The target was a family 20 glycosylhydrolase from Histomonas meleagridis, possibly a single domain of it.

Target sequence (residues cited without a prefix): MLGWKTGETTPEWDKKKWDISSAVKSNGTYEITFKYTHGKHRLDMKDVKITCDGKTQGKDKHEGTAGFHHINNVYRITVDKYKEPVMLKAKLRSDGGNDSNGNILIRKV

Starting antibody Fv (heavy chain H: and light chain L:, each numbered sequentially): VH: QVQLVQSGGGLVQPGGSLRVSCAASGFTLSGYFMDWVRQAPGKGFEWVGRSKYYSDEWTTEYAASVRGRFTISRHTSEDLLYLELNTVKTEDTAVYFCARDARDLFDDGKHSGAFAIWGQGTMVTVSS VL: DIQMTQSPSSVSASVGDRVIITCRASQGIYYSLAWYQQKPGRAPRLLIYDASKLQSGVPSRFSGRGSGTEFTLTINSLQPEDFATYYCQQSFSTVDTFGGGTKVEIK

Modelled complex:
């Protein structure tokens, strides 16, 4: 399951990547949701992108947060030139500490 | 004014139970992380546990020293926070404070879980 | 749990003195540290959050600095109302932990 958990994030921005080739099989628009589940530190994210064979796909450039009722944690990215490996990349930090947990949900819209 | 007013406490025998209460005034309790912190006589502080609302459920965390024996709960319509102490030991003797985390639902500029609002404290004495 | 070690355990000082209190964490906690003042029989008062940010209503003679594992609270000109016990607290991990305290006494 894609996600993040206590101890994997810090208050310092850090690059994260996930192989999402199992969830992305074709061109199209994908909805990526950072769904916060529990913890005391909200998740901040930026530079969220999908790459196909190392090449960045379409854009949704907002900076987001998850947790504490923040709603700007959903990204829509269009894949134009599908090719494996398909990677989700983002910079993440957990504001105030390391106690942040959640799931990353991906679906084709 | 924003304040936390505590009640309950007192003398209890080892193995017994009691409940301490914490009432919020001047704010709505449901929007905040709420913690219990204790101070044994002449000693420093020990964090006891935390209650937080996230998404559509309450979650709690406890210090290892009290896990399985203490329960944090809330009465949301009355802005009340409770700490239930069960199977108490003499080392549970302390002043118990409820505290509001400095963060709120739409926190701006506060990153750590500092405690800006404290109740006045409630003494719990565990003695045979 | 993250152990917080405060030093000194006590200090004798006069009004007008500069007092420096140190807190060391057993692992890196970034900026996730707070400082409290407690007078006998009272609840603690938050002074500093996020290592260096002054809480509203706290006099500017109090300052905090540090990051990682080493933190200091400075009282730049001690006043009669500052004789109290001071505690640090980390909030980096799920379990909060406090330093053992520093008692500031009149000389």
């Amino acid at each position: 399951m894609l996600g993040w958990k206590t101890g994997e994030t810090t208050p310092e921005w850090d690059k994260k990547k996930w192989d999402i080739s199992s969830a992305v099989k074709s061109n199209g628009t994908y909805e990526i949701t950072f769904k916060y589940t529990h913890g005391k530190h909200r998740l901040d994210m930026k530079d969220v992108k999908i790459t196909c064979d190392g090449k960045t796909q379409g854009k949704d450039k907002h900076e987001g947060t998850a947790g504490f009722h923040h709603i700007n944690n959903v990204y829509r990215i269009t894949v134009d030139k599908y090719k494996e490996p398909v990677m989700l990349k983002a910079k993440l930090r957990s504001d105030g500490g390391n106690d942040s947990n959640g799931n990353i949900l991906i679906r084709k819209v | 004014q924003v304040q936390l007013v505590q009640s309950g406490g007192g003398l209890v025998q080892p193995g017994g139970s009691l409940r301490v209460s914490c009432a919020a005034s001047g704010f709505t309790l449901s929007g905040y992380f709420m913690d219990w912190v204790r101070q044994a006589p002449g000693k420093g502080f020990e964090w006891v546990g935390r209650s937080k609302y996230y998404s559509d459920e309450w979650t709690t965390e406890y210090a290892a020293s009290v896990r399985g024996r203490f329960t944090i709960s809330r009465h949301t319509s009355e802005d009340l926070l409770y700490l239930e102490l069960n199977t108490v030991k003499t080392e549970d003797t302390a002043v118990y404070f409820c505290a509001r985390d400095a963060r709120d639902l739409f926190d701006d500029g506060k990153h750590s879980g500092a405690f800006a609002i404290w109740g006045q404290g409630t003494m719990v004495t565990v003695s045979s | 749990d993250i152990q917080m070690t405060q030093s000194p355990s006590s200090v004798s000082a006069s009004v007008g003195d500069r007092v420096i209190i140190t807190c060391r964490a057993s692992q890196g906690i970034y900026y996730s540290l707070a400082w409290y003042q407690q007078k006998p029989g009272r609840a603690p008062r938050l002074l500093i959050y996020d290592a260096s940010k002054l809480q509203s209503g706290v006099p500017s003679r109090f300052s905090g600095r540090g990051s990682g594992t080493e933190f200091t609270l400075t009282i730049n000109s001690l006043q009669p109302e500052d004789f109290a016990t001071y505690y640090c607290q980390q909030s980096f991990s799920t379990v909060d932990t406090f330093g053992g305290g520093t008692k500031v006494e009149i000389k």

Binding was never measured; every structure and outcome described here was a computational prediction.

In trial 1, predicted binding with H:Y54Q+H:R103Q+H:K110N rose, making this the best design so far. H:Y54 had packed against Y36, T37 and F68; the glutamine instead lay against H38 and G39 and hydrogen-bonded to the G39 backbone. Neighboring H:S55 gained a bond to the T37 backbone. H:Q103 gave up the arginine's contacts with K40, H:N110 only grazed D95 as the lysine had, and H:H111 lost its bond to D95. Removing positive charge beside K40 may have helped, but no mutation was tested alone.

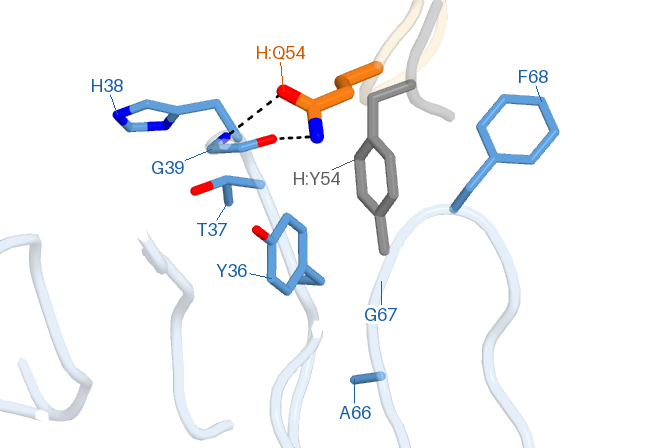
H:Y54Q near target Y36, T37, H38, G39 and F68, with the old side chain gray, the new one orange and target residues blue. Throughout, dashed lines are the polar contacts of just the one model drawn; the description keeps to bonds found in a majority of the models.

In trial 2, H:H111R+L:Y30S was checked in silico and looked like a large downgrade, with no reliable binding mode. L:Y30, in CDR-L1, had covered T10, P11 and E12, a surface that serine was probably too small to span. H:H111 had only brushed R42, D95 and G96.

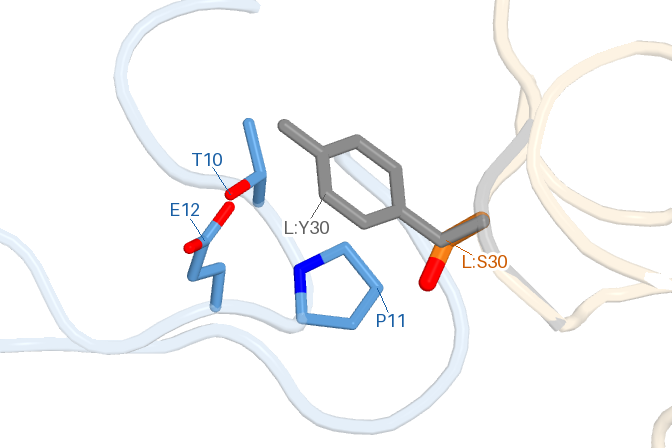
L:Y30S overlaid on the earlier pose, beside target T10, P11 and E12.

Given L:Y30D+L:F92P+L:T94Q in trial 3, the binder was expected to bind far worse, and could not be placed with confidence. In CDR-L3, L:F92 had packed against P11, G97 and N98 and formed a backbone hydrogen bond with N98, while L:T94 had bonded to D99. Proline lacks both an aromatic ring and a backbone NH, and aspartate at L:30 may have repelled E12.

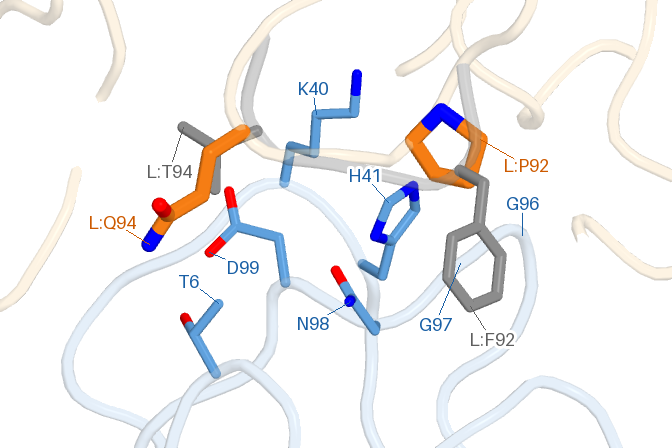
L:F92P+L:T94Q overlaid on the earlier pose, near target G97, N98 and D99.

In trial 4, H:F106D+H:N110R made the binder bind better in the model, and both CDR-H3 mutations were carried forward. H:F106 had rested on F68, whereas the aspartate merely skimmed H69. H:N110 had grazed D95, and the arginine found no stable partner. The contacts did not explain the gain.

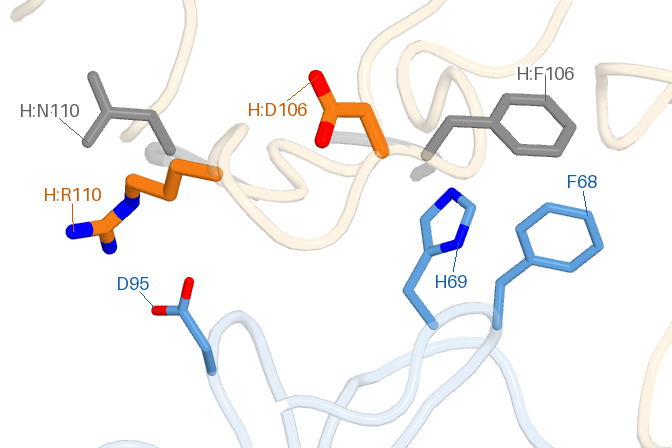
H:F106D+H:N110R with target F68, H69 and D95.

In trial 5, with the best design so far as the baseline, H:S55W+H:D106R+L:S93R sharply lowered predicted affinity. H:W55 lay against K35 and T37, without the serine's bonds to the Y36 and T37 backbone. H:R106 still only skimmed H69. L:R93 kept the backbone bond to K40, but adjacent L:T94 stopped packing on D99. Added bulk and positive charge near K40 may have disturbed CDR-L3.

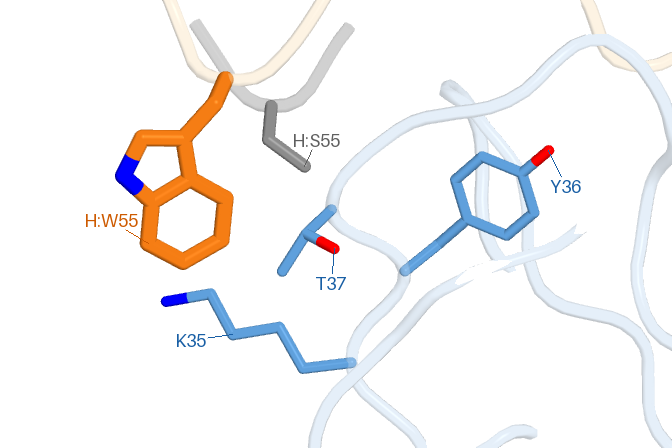
H:S55W beside target K35, Y36 and T37.

In trial 6, computed binding with H:D106Y+L:F92R+L:S93N dropped steeply, and no dependable complex emerged. H:D106 had made little contact, so the likelier cause lay in CDR-L3, where L:S93 had bonded to K40 through its backbone and a flexible, charged arginine replaced the ring lying against P11 and G97.

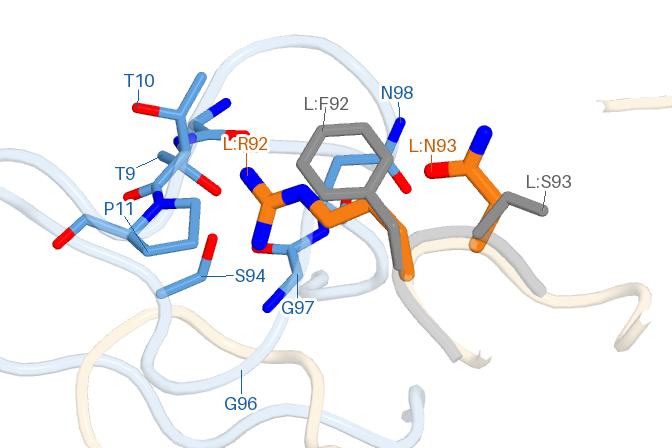
L:F92R+L:S93N overlaid on the earlier pose, near target P11, G97 and N98.

In trial 7, L:Y30M+L:F92T+L:D96E looked like a major downgrade in silico, again without a trustworthy pose. Both rings that had flanked P11 were removed. L:D96 had formed a salt bridge with K40; glutamate preserved the charge, but its extra length may have fitted poorly.

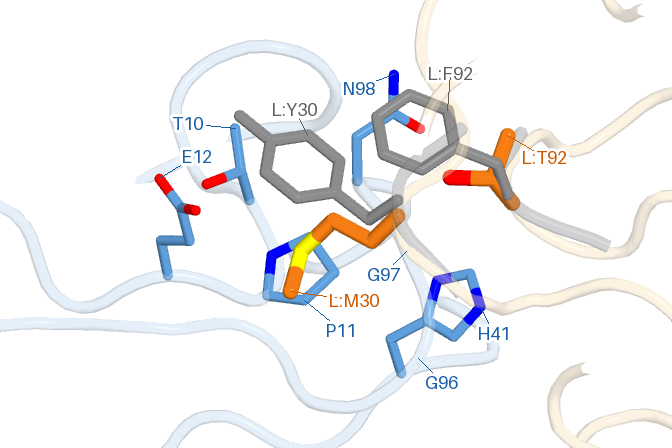
L:F92T+L:Y30M overlaid on the earlier pose, near target P11, E12, G97 and N98.

Given H:K52N+H:Q54Y+H:E57G in trial 8, the binder was expected to bind better, and this CDR-H2 variant became the best design so far. The restored H:Y54 kept the glutamine's H38 contact and G39 backbone bond and added packing on Y36. H:52 only grazed G39 and H:57 had no stable partner, before or after, while H:S55 lost its contacts with Y36 and T37. Broader aromatic packing may have helped, as may a loop loosened by glycine.

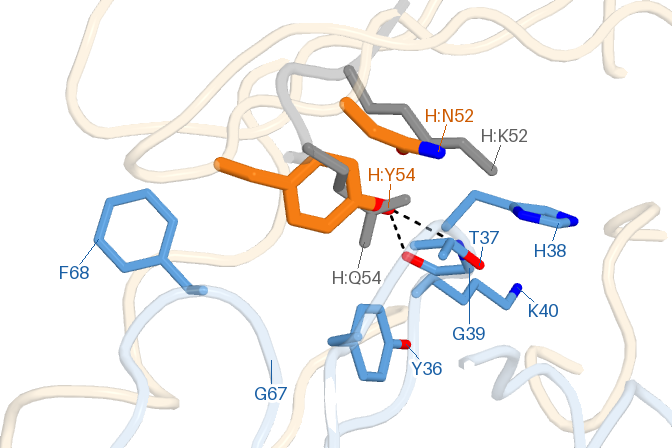
H:Q54Y+H:K52N with target Y36, H38 and G39.

In trial 9, H:L105F+H:H111G+L:S93N made the binder bind worse in the model. H:F105 packed on F68 and H69, where the leucine had only brushed R42, and L:N93 retained the backbone bond to K40. Glycine at H:111 abolished the histidine's packing on D95 and G96, a plausible cost. H:R110 gained a salt bridge with D95 but also approached the like-charged R93 of the target.

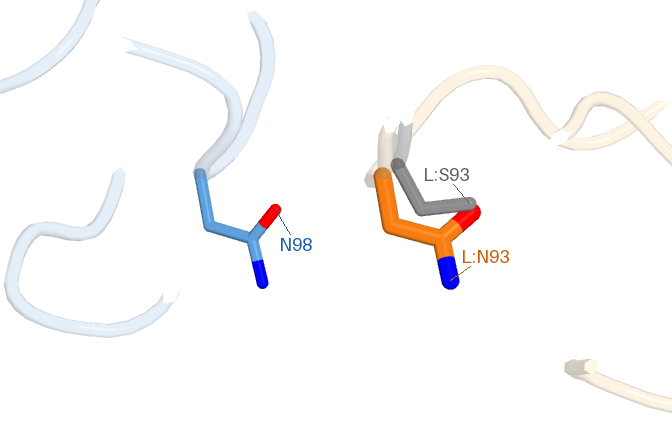
L:S93N beside target N98.

In trial 10, against the same baseline, H:G31I+H:D106N+H:S112T left predicted affinity about level and was not retained. Neither H:31 nor H:112 engaged the target steadily before or after, and H:N106 lost only a marginal touch on H69. These positions appeared peripheral.

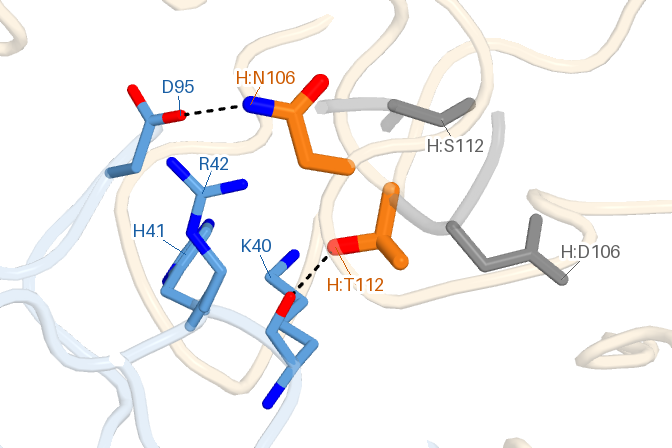
H:D106N+H:S112T near target K40, H41, R42 and D95, with the earlier binder overlaid on the new pose.

In trial 11, modelled binding with H:Y54L+L:Y31M+L:F92K fell greatly. L:Y31 had packed on P11 and G96 and hydrogen-bonded to D95 and the G96 backbone; methionine, lacking ring and hydroxyl, held none of these. L:K92 kept its N98 contacts but left P11 and G97. H:L54 packed on T37 and H38 without bonding to G39. A new salt bridge from H:D56 to K35 evidently did not compensate.

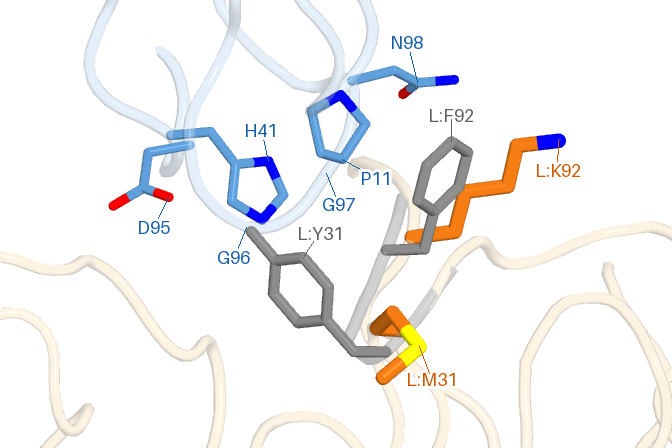
L:F92K+L:Y31M with target P11, D95, G96, G97 and N98.

In trial 12, H:D101A+L:S93I+L:T94F was computed to be a large downgrade, and its placement was uncertain. H:D101 had made no stable target contact, though it may have supported its own loop. Two small hydroxyl residues beside K40 and D99 became bulky and hydrophobic, probably a poor match for that charged patch.

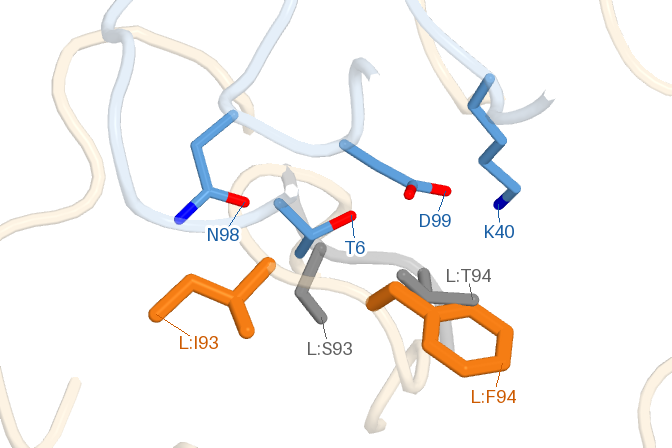
L:T94F+L:S93I near target K40, N98 and D99.

Given H:H111R+L:F92N+L:S93Y in trial 13, the binder was expected to bind much worse. H:R111 left D95 and G96 for K40 and F68, bonding to the K40 backbone, and H:D108 gained a bond to R42. L:Y93 added packing on N98. L:N92 kept G97 and the N98 backbone bond but lost P11. The backbone bonds of L:92 and L:93 thus survived, suggesting that side-chain fit mattered too.

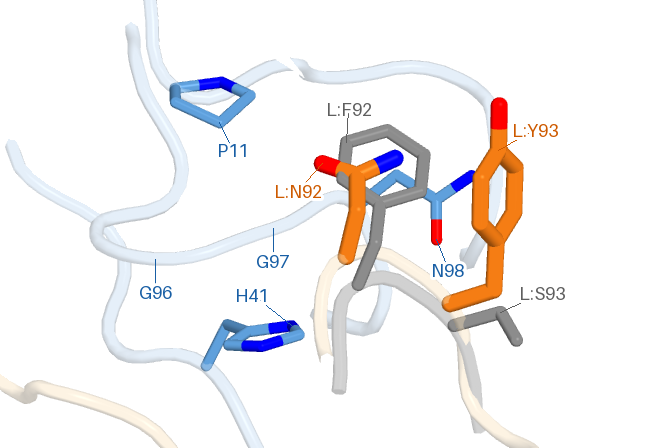
L:F92N+L:S93Y with target P11, G97 and N98.

In trial 14, L:Y30N+L:S91Y+L:F92Q made the binder bind far worse in the model, which found no convincing pose. Polar amides replaced two rings around P11. L:S91 had bonded through its backbone to K40 and H41, and tyrosine may have crowded that close approach.

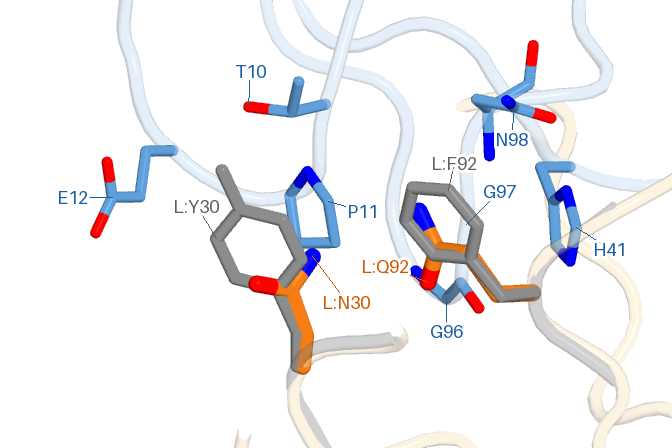
L:F92Q+L:Y30N overlaid on the earlier pose, near target P11, E12, G97 and N98.

In trial 15, relative to the best design so far, H:S55I+H:G109S+L:T94S lowered predicted affinity. H:55 went from grazing F68 to a backbone bond with it. H:S109 still brushed R42 but no longer D95, with which H:R110 formed a salt bridge. L:S94 still packed on D99 but lost the hydrogen bond, perhaps because threonine's methyl group had helped orient the hydroxyl.

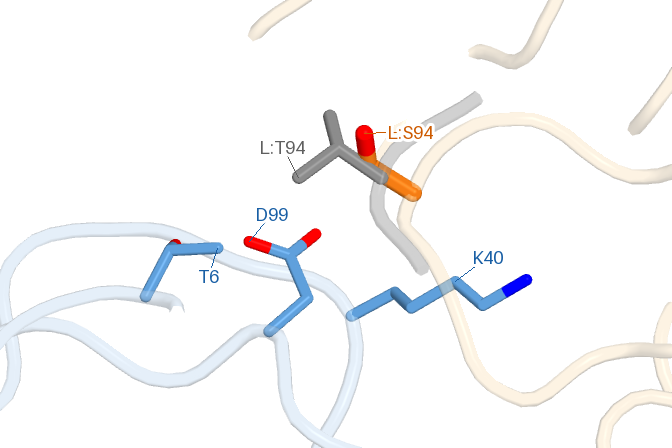
L:T94S with target T6, K40 and D99.

The best design overall was that of trial 8, predicted to bind far better than the start, with a confidently modelled interface. Its net changes were H:K52N+H:E57G+H:R103Q+H:F106D+H:K110R.

Final sequence: VH: QVQLVQSGGGLVQPGGSLRVSCAASGFTLSGYFMDWVRQAPGKGFEWVGRSNYYSDGWTTEYAASVRGRFTISRHTSEDLLYLELNTVKTEDTAVYFCARDAQDLDDDGRHSGAFAIWGQGTMVTVSS VL: DIQMTQSPSSVSASVGDRVIITCRASQGIYYSLAWYQQKPGRAPRLLIYDASKLQSGVPSRFSGRGSGTEFTLTINSLQPEDFATYYCQQSFSTVDTFGGGTKVEIK

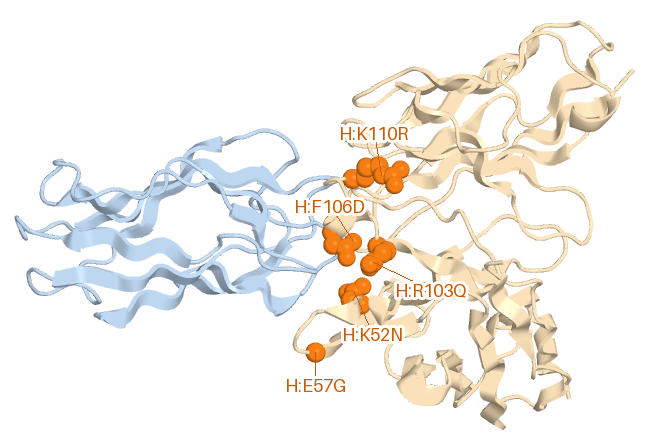
The final complex, with the target pale blue, the binder pale orange and side chains differing from the start as orange spheres.

The predictions favored aromatic side chains at L:Y30, L:Y31 and L:F92 around P11, with the L:Y31 hydroxyl available to D95 and G96. They favored small residues at L:S91 and L:S93, whose backbones bonded to K40, threonine at L:94 for D99, and aspartate at L:96 opposite K40. On the heavy chain, the preferred design placed H:Y54 against Y36, H38 and G39, H:H111 against D95 and G96, and H:F33, H:Y53 and H:Q103 against F68, with H:R50 salt-bridged to D99. Gains came from CDR-H2 and CDR-H3, often at positions with little direct contact. The changes to avoid were loss of the light-chain rings, bulk at L:91, L:93 or L:94, and replacement of H:H111. Every variant that altered the light chain fared worse, although mutations always came in groups, so these individual preferences remained inferences.